The surface to be bound is a stretch of β-strands and loops crowded with aspartates and glutamates, with a few arginines, tyrosines and aliphatic side chains among them. Covering such a surface means stripping water from charged groups, a cost that a binder has to repay at the interface. The target is a DUF943 family protein from Citrobacter, possibly a single domain of it, and the binder is a 113-residue nanobody. Every structure and binding outcome here is a computational prediction, and none comes from an assay.

Target sequence: MRKYALFISSLFLLSPLAFYGWFVLTSGEHHYKRDDIFSYWLYTPDTLKIIPLISEDIDYNYDYDLDEQRTLVIITWHHVKDVAEKKTVLRDFLQQLGSSIKYDCLWIYHDPNDFSSNYHRYCVYQKSDILELEFVERVK

Starting nanobody: DVQLQASGGGSVQAGGSLRLSCVASQNVDSFRYTGWYRQVPGSQRERVALIHRDNPFYAGSVEGRFTISRDNAKNSIYLQMNNLKPEDSAVYYCRAYRGGSYWGQGTQVTVSS

Co-folded model of the target and the binder:
Amino acid sequence: MRKYALFISSLFLLSPLAFYGWFVLTSGEHHYKRDDIFSYWLYTPDTLKIIPLISEDIDYNYDYDLDEQRTLVIITWHHVKDVAEKKTVLRDFLQQLGSSIKYDCLWIYHDPNDFSSNYHRYCVYQKSDILELEFVERVK
Amino acid sequence: DVQLQASGGGSVQAGGSLRLSCVASQNVDSFRYTGWYRQVPGSQRERVALIHRDNPFYAGSVEGRFTISRDNAKNSIYLQMNNLKPEDSAVYYCRAYRGGSYWGQGTQVTVSS
Repeated sequence: MRKYALFISSLFLLSPLAFYGWFVLTSGEHHYKRDDIFSYWLYTPDTLKIIPLISEDIDYNYDYDLDEQRTLVIITWHHVKDVAEKKTVLRDFLQQLGSSIKYDCLWIYHDPNDFSSNYHRYCVYQKSDILELEFVERVK
Repeated sequence: DVQLQASGGGSVQAGGSLRLSCVASQNVDSFRYTGWYRQVPGSQRERVALIHRDNPFYAGSVEGRFTISRDNAKNSIYLQMNNLKPEDSAVYYCRAYRGGSYWGQGTQVTVSS
């Protein structure tokens, strides 16, 4: 009884710290690489984990805007060979996720009849031999 | 540190127009996004317009009446407000975002019926 009471009391004391730690970890901007397994698991949306290999020089940037309750994740591939071909690979990937592609962006709506219900947006950008895939999630 | 100076507010009759300006102390193209927000006393601040990667986005209540724009040479963002309504009356704040928020001091817009 006494050792279980101490263990249970420790769990209650750790709960506010656990919530605070989670809040700190999931707020603000975080840069990471694919070999950072914890950051990759924590910050990378599942739909972005199945993207085909574009180049080996990959960077990730996660940013959560507390004022907007908006998640932004950017994958950047550097030194892309055959950039026009690889951009087509990314565009084809987006077409597998949904059909509403305009301006190299896929728009996913919570209610397809209400454009203000935009839930997710995926955009492909090119700059010289760099490709970016930008993910934006709206919670509200 | 980034400083934003908002201006251009004032009083106008319903149906009138105003243009808000916000001057940044750094290049406005260095921010992830920039925008305009408004707040009526006793309410939460709400997004009015946003520029993200050169694309504008608007709240449904102002779409078609308001236009957001950016002038990188002047480090400024603008909000052209046309066909103003009494419900548009609020303090308008400009915002720049880069890993965190930078807010302007606000400018009062009052629309009388």

Residues are numbered sequentially along each chain, without an antibody scheme. Each mutant is built on the baseline, the best design so far, and compared with it. The first baseline is the starting nanobody, which the modelling cannot place on the target with any confidence.

Mutant 1 is R32I, in the binder's CDR1. With the baseline unplaced, R32 has no known partners. The predicted effect of the swap on binding is unfavorable. The mutant also lacks a dependable position on the target, so no contacts explain the result. Trading a long cation for a branched hydrocarbon does not anchor the loop, and R32 stays.

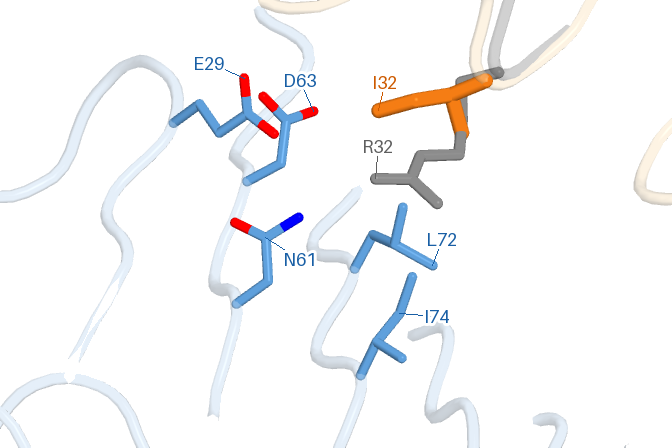
R32I near target E29, N61, D63, L72 and I74, with the old side chain gray, the new one orange and target residues blue, as in all the close-ups. Here and below, any dashes link polar atoms that lie close in one sampled model; the text counts only contacts that most of the models share.

Mutant 2, R32S, gives the same unplaced arginine's position to a small side chain with a hydroxyl. Next to the baseline, it is predicted to bind worse. Again the binding mode is unresolved and offers no explanation. The swap is dropped.

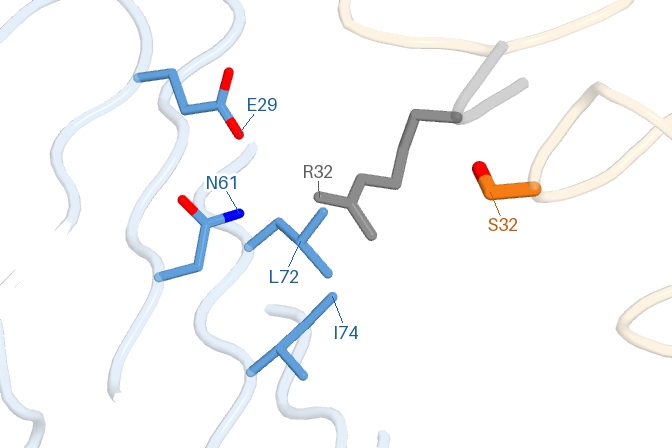
R32S with target E29, N61, L72 and I74.

Mutant 3 moves to CDR2 with R53N, replacing another arginine of unknown contacts with a short, neutral amide. The swap produces looser predicted binding than the baseline. Losing a positive charge could be costly against an acidic surface, but this is a guess, since the mutant cannot be placed reliably either. R53 stays.

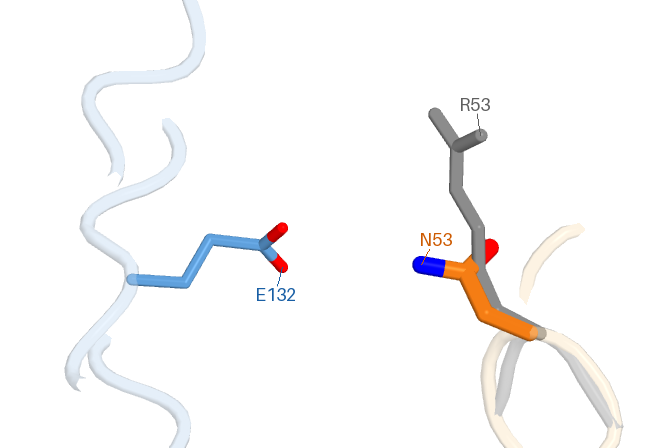
R53N with target E132, the old binder laid onto the new pose.

Mutant 4 combines R32K in CDR1 with R95T in CDR3, keeping one charge and removing the other. Neither arginine has an assignable partner yet. The pair's computed effect on binding is unfavorable. The complex remains uncertain and the two effects cannot be separated, so all that follows is that both swaps are set aside.

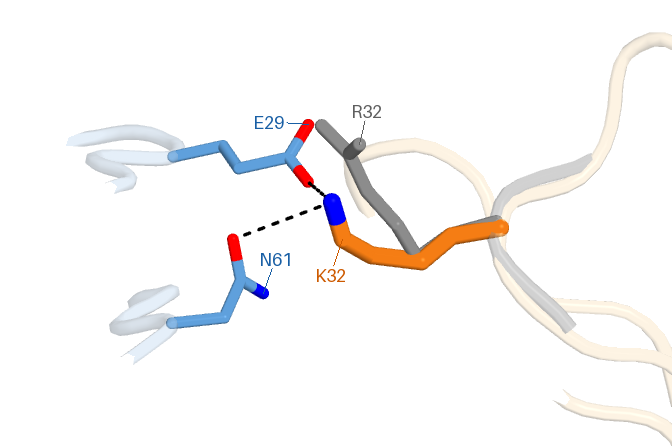
R32K with target E29 and N61, the old binder laid onto the new pose.

Mutant 5 is R32Y, which puts a phenol in place of the unplaced CDR1 arginine. Against the baseline, this variant is predicted to bind far better, and the nanobody now settles into a well-defined position. Y32 hydrogen bonds to the target's E29 and N61 and lies against its D63, L72 and I74. The likely reason is that this patch asks for two things together: a broad nonpolar face to cover the leucine and isoleucine, and a polar tip for the groups beside them. Isoleucine offers only nonpolar surface, serine only the hydroxyl, and arginine and lysine have no aromatic ring. R32Y joins the baseline.

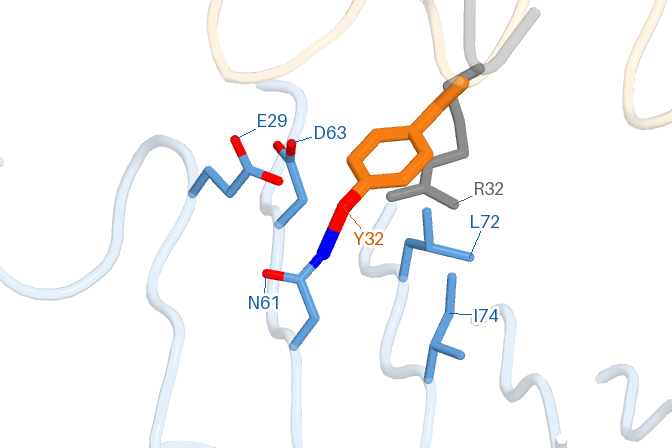
R32Y with target E29, N61, D63, L72 and I74.

Mutant 6 is L50E, in CDR2, where the leucine only grazes the target's R70. The swap produces much tighter predicted binding than the baseline. E50 forms a salt bridge with R70, which probably accounts for the gain: a position that made little use of a nearby cation now complements it. Even a largely acidic site can reward an acid at the right spot. There are apparent costs, as the binder's Y33 loses its hydrogen bond and close contact with target D65, and the binder's R95 comes near the like charge of R70. The net result outweighs them, and L50E is carried forward.

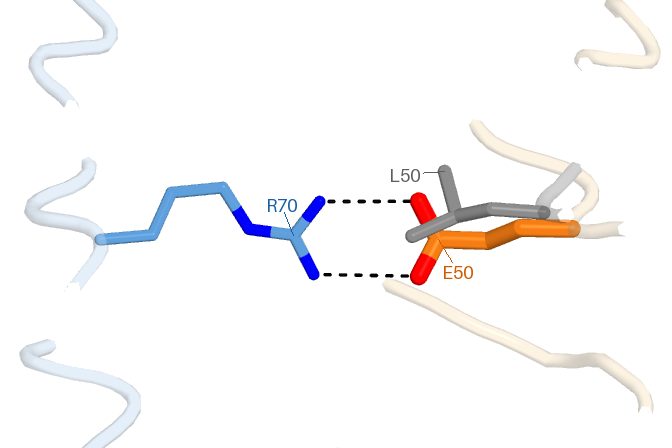
L50E with target R70.

Mutant 7 pairs P56I in CDR2 with Y97Q in CDR3. P56 has no consistent contact with the target. Y97 has an extensive set, hydrogen bonding to the target's D63 and to the backbone of Y64 and D65 while resting against D63 and D65. The predicted effect on binding is favorable, by a smaller margin than with R32Y or L50E.

Q97 keeps the hydrogen bond to D63 and the contact with D65 but gives up the backbone bonds and the packing against D63. I56, like the proline, stays clear of the target, and the binder's E50 now sits close to the like-charged D65. These contacts do not explain the gain. A slimmer residue at 97 or the loss of proline's constraint at 56 might let the loops seat better, but neither swap is tested alone. Both enter the baseline, alongside Y32 and E50.

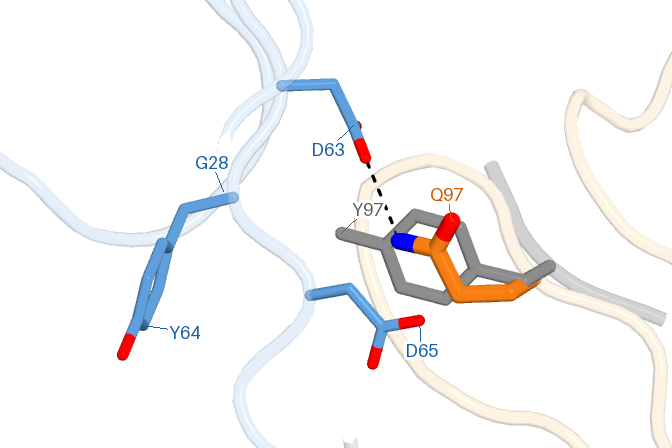
Y97Q with target G28, D63, Y64 and D65.

Mutant 8, Y32R, restores the original arginine in this altered background. The tyrosine it replaces bonds to the target's E29 and N61 and covers D63, L72 and I74. Next to the baseline, the variant is expected to bind far worse, and its placement becomes uncertain. Arginine might seem a natural partner for E29 and D63, but charge evidently cannot stand in for the ring's fit over the nonpolar residues. The swaps at 50, 56 and 97 do not hold the complex without it, so Y32 stays.

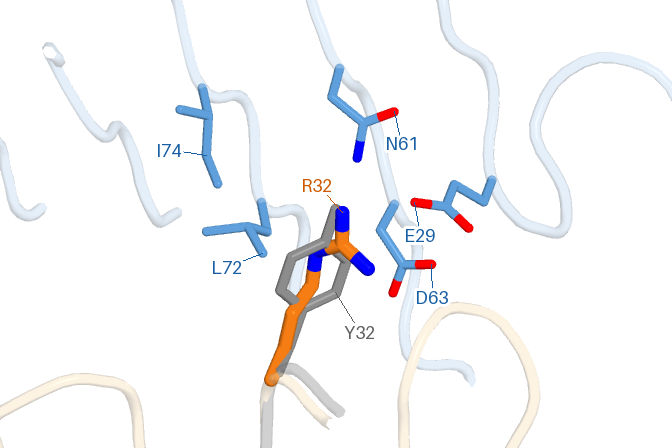
Y32R laid onto the earlier design's pose, with target E29, N61, D63, L72 and I74.

Mutant 9 changes adjacent CDR1 tyrosines with Y32D and Y33S. Y32 occupies the patch just described, and Y33 leans on the target's R70. Together the swaps produce much looser predicted binding, with no trustworthy arrangement of the two proteins. An aspartate at 32 would bring negative charge toward target E29 and D63 while leaving L72 and I74 exposed, and a serine at 33 would offer R70 little surface. Either could contribute, and the baseline keeps both tyrosines.

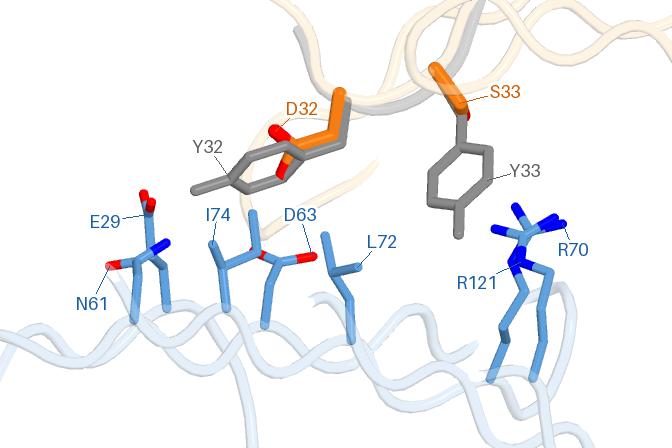
Y32D and Y33S laid onto the earlier design's pose, with target E29, N61, D63, R70, L72, I74 and R121.

Mutant 10 exchanges residue types between two loops, with Y32R and R53Y. Y32 holds its usual partners, while R53 forms salt bridges with the target's E132 and E134 and lies along Y125 and E134. The computed effect on binding is strongly unfavorable, and the defined binding mode is lost. Since Y32R does this by itself, the result says little about tyrosine at 53 except that it provides no rescue. Neither swap is kept.

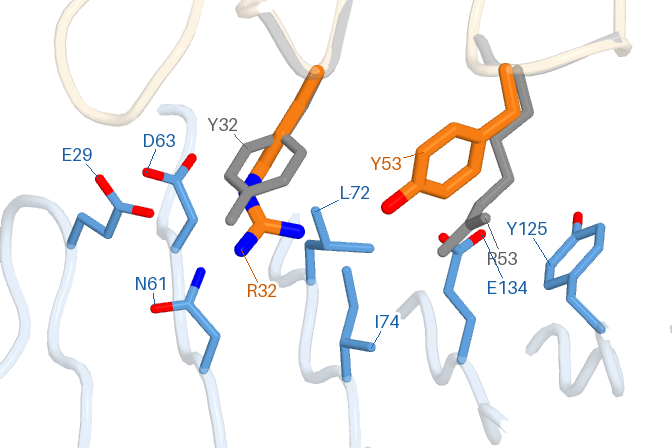
Y32R and R53Y laid onto the earlier design's pose, with target E29, N61, D63, L72, I74, Y125 and E134.

Mutant 11 carries R53V and R98Y. R53 bridges the target's E132 and E134 beside Y125, and R98, in CDR3, rests against target E29 and forms a salt bridge with it. Compared with the baseline, this variant is predicted to bind far worse and can no longer be positioned reliably. Neither valine nor tyrosine can balance a carboxylate's charge, so the loss of ion pairs in separate parts of the site is a plausible cause. Each swap's share is unknown, and both arginines stay.

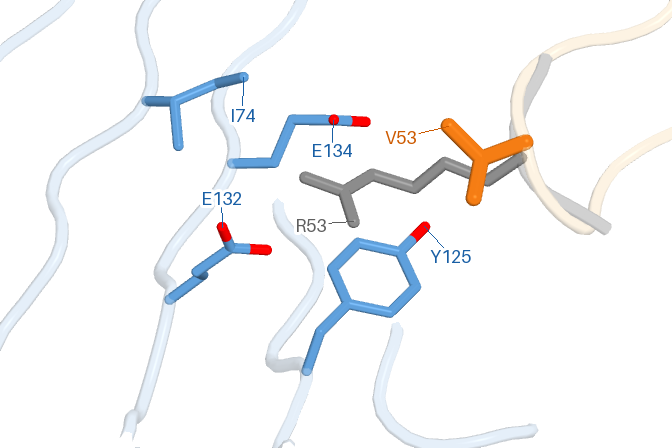
R53V laid onto the earlier design's pose, with target I74, Y125, E132 and E134.

Mutant 12 is Y32N with G99V. Y32 supplies its hydrogen bonds and ring contacts, and G99, in CDR3, hydrogen bonds through its backbone to the target's D63. The pair produces much looser predicted binding, and the modelling finds no convincing complex. Asparagine can form hydrogen bonds but probably lacks the reach and surface of tyrosine, while valine may crowd a backbone that has to approach D63 closely. The two explanations cannot be told apart here, and the baseline is unchanged.

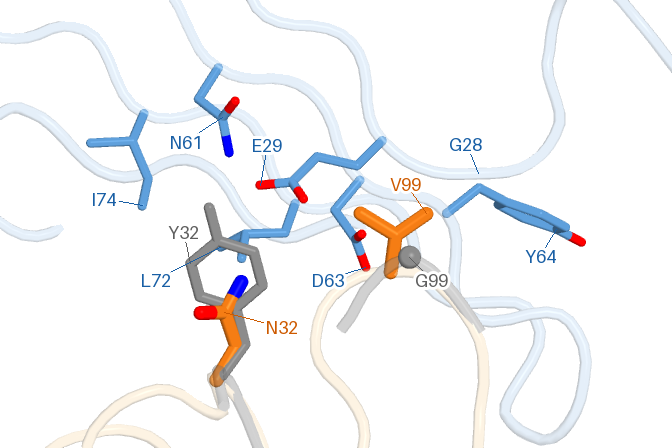
Y32N and G99V laid onto the earlier design's pose, with target G28, E29, N61, D63, Y64, L72 and I74.

Mutant 13 returns to the arginines with R53K and R98H. As before, R53 pairs with the target's E132 and E134 and touches Y125, and R98 pairs with E29. The predicted effect on binding is strongly unfavorable, although this mutant does keep a defined position. K53 retains the salt bridges and the Y125 contact but no longer lies snugly against E134. H98 still touches E29, with a hydrogen bond in place of the salt bridge. Histidine is mostly uncharged at neutral pH and lysine lacks arginine's flat guanidinium group, so weaker charge pairing, reduced contact or both may be responsible. Both swaps are dropped.

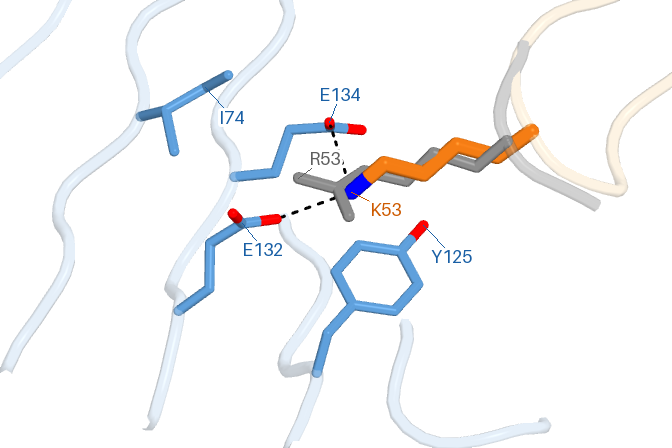
R53K with target I74, Y125, E132 and E134.

Mutant 14 is G99S alone, adding a small side chain to the residue whose backbone bonds to target D63. Next to the baseline, it is predicted to bind far worse, with no dependable placement. Serine has the same backbone groups available for that bond, so the problem is probably space or conformation. Glycine can sit closer to a surface than other residues and adopt backbone angles that strain them. This reading also fits the valine in mutant 12, and G99 stays.

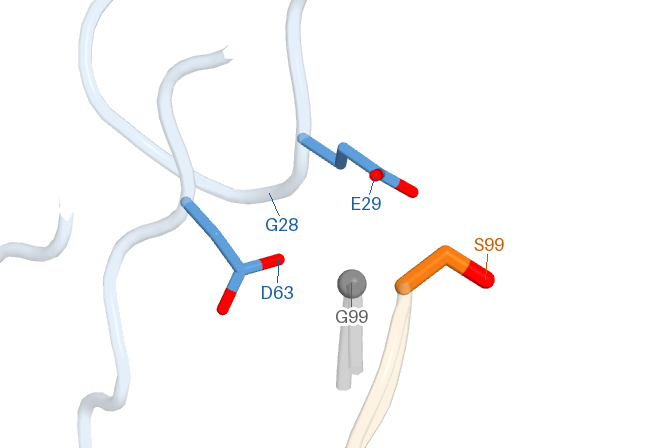
G99S laid onto the earlier design's pose, with target G28, E29 and D63.

Mutant 15 makes two CDR3 swaps, R95Q and G99Y. R95 forms salt bridges with the target's D65 and D67, though it also sits near the positive R70, and G99 makes the backbone bond to D63. The swaps produce much looser predicted binding than the baseline, and the complex becomes indeterminate. Glutamine would relieve the repulsion from R70 at the price of the salt bridges. However, a position that does not tolerate serine is unlikely to accept tyrosine, so G99Y could explain the whole loss and the value of R95 remains unisolated. Neither swap is kept.

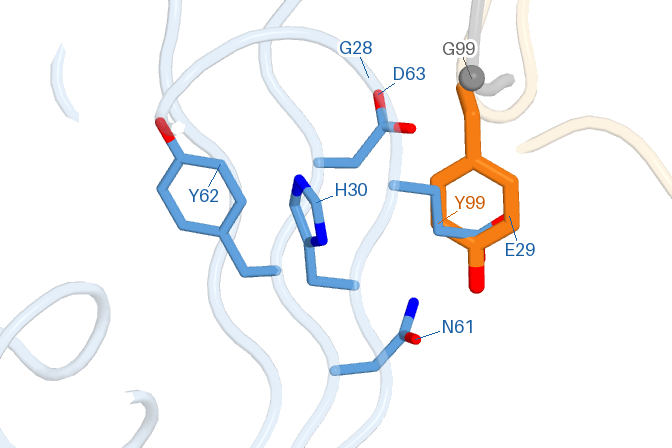
G99Y laid onto the earlier design's pose, with target G28, E29, H30, N61, Y62 and D63.

Mutant 16 is Y32V, a small hydrophobe in place of the ring that covers target D63, L72 and I74 and bonds to E29 and N61. Its computed effect on binding is strongly unfavorable, and the nanobody's position is again in doubt. Valine has no side-chain hydrogen bonding group and is probably too short to span the patch. As with isoleucine in mutant 1, hydrophobicity alone appears insufficient, and Y32 is retained.

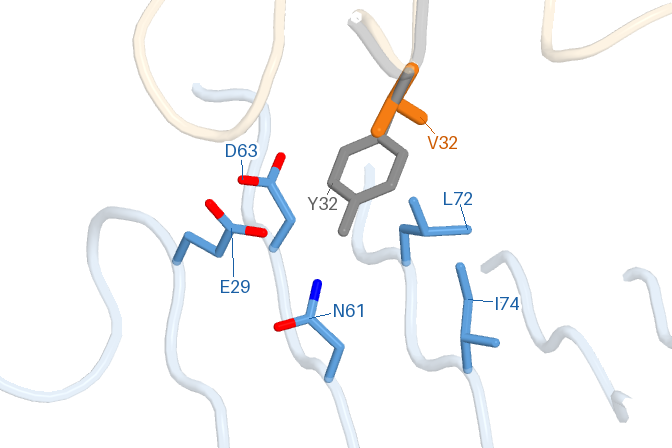
Y32V laid onto the earlier design's pose, with target E29, N61, D63, L72 and I74.

The best design overall is mutant 7, which carries R32Y, L50E, P56I and Y97Q. It is predicted to bind far better than the starting nanobody, with a confidently modelled interface.

Final nanobody: DVQLQASGGGSVQAGGSLRLSCVASQNVDSFYYTGWYRQVPGSQRERVAEIHRDNIFYAGSVEGRFTISRDNAKNSIYLQMNNLKPEDSAVYYCRAQRGGSYWGQGTQVTVSS

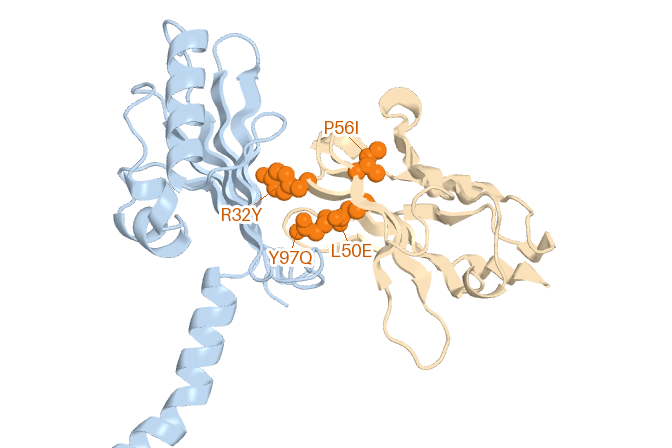
The whole final complex, with the target pale blue, the binder pale orange and the side chains that differ from the start as orange spheres.

For this target, the predictions favor a tyrosine anchor surrounded by individually matched charges. Binder position 32 needs tyrosine among the residues tried, apparently for a ring over the target's L72 and I74 and hydrogen bonds to E29 and N61; other aromatics are untested. Position 50 favors glutamate opposite target R70, and position 99 favors glycine, with its backbone bonded to D63. Arginines at binder positions 53, 95 and 98 meet the target's E132 and E134, D65 and D67, and E29, respectively, though in the placed complex they are only ever changed alongside another residue. Q97 and I56 are favored as a pair.

Other modelled contacts, none tested alone, complete the interface: the binder's Y33 on target R70, Y37 and R47 on E68, H52 on E134, N55 on Y125, and S101 on D67. The predictions argue against small, aliphatic or charged residues at 32, adding a side chain at 99, and replacing the arginines at 53 and 98 together, even with lysine and histidine.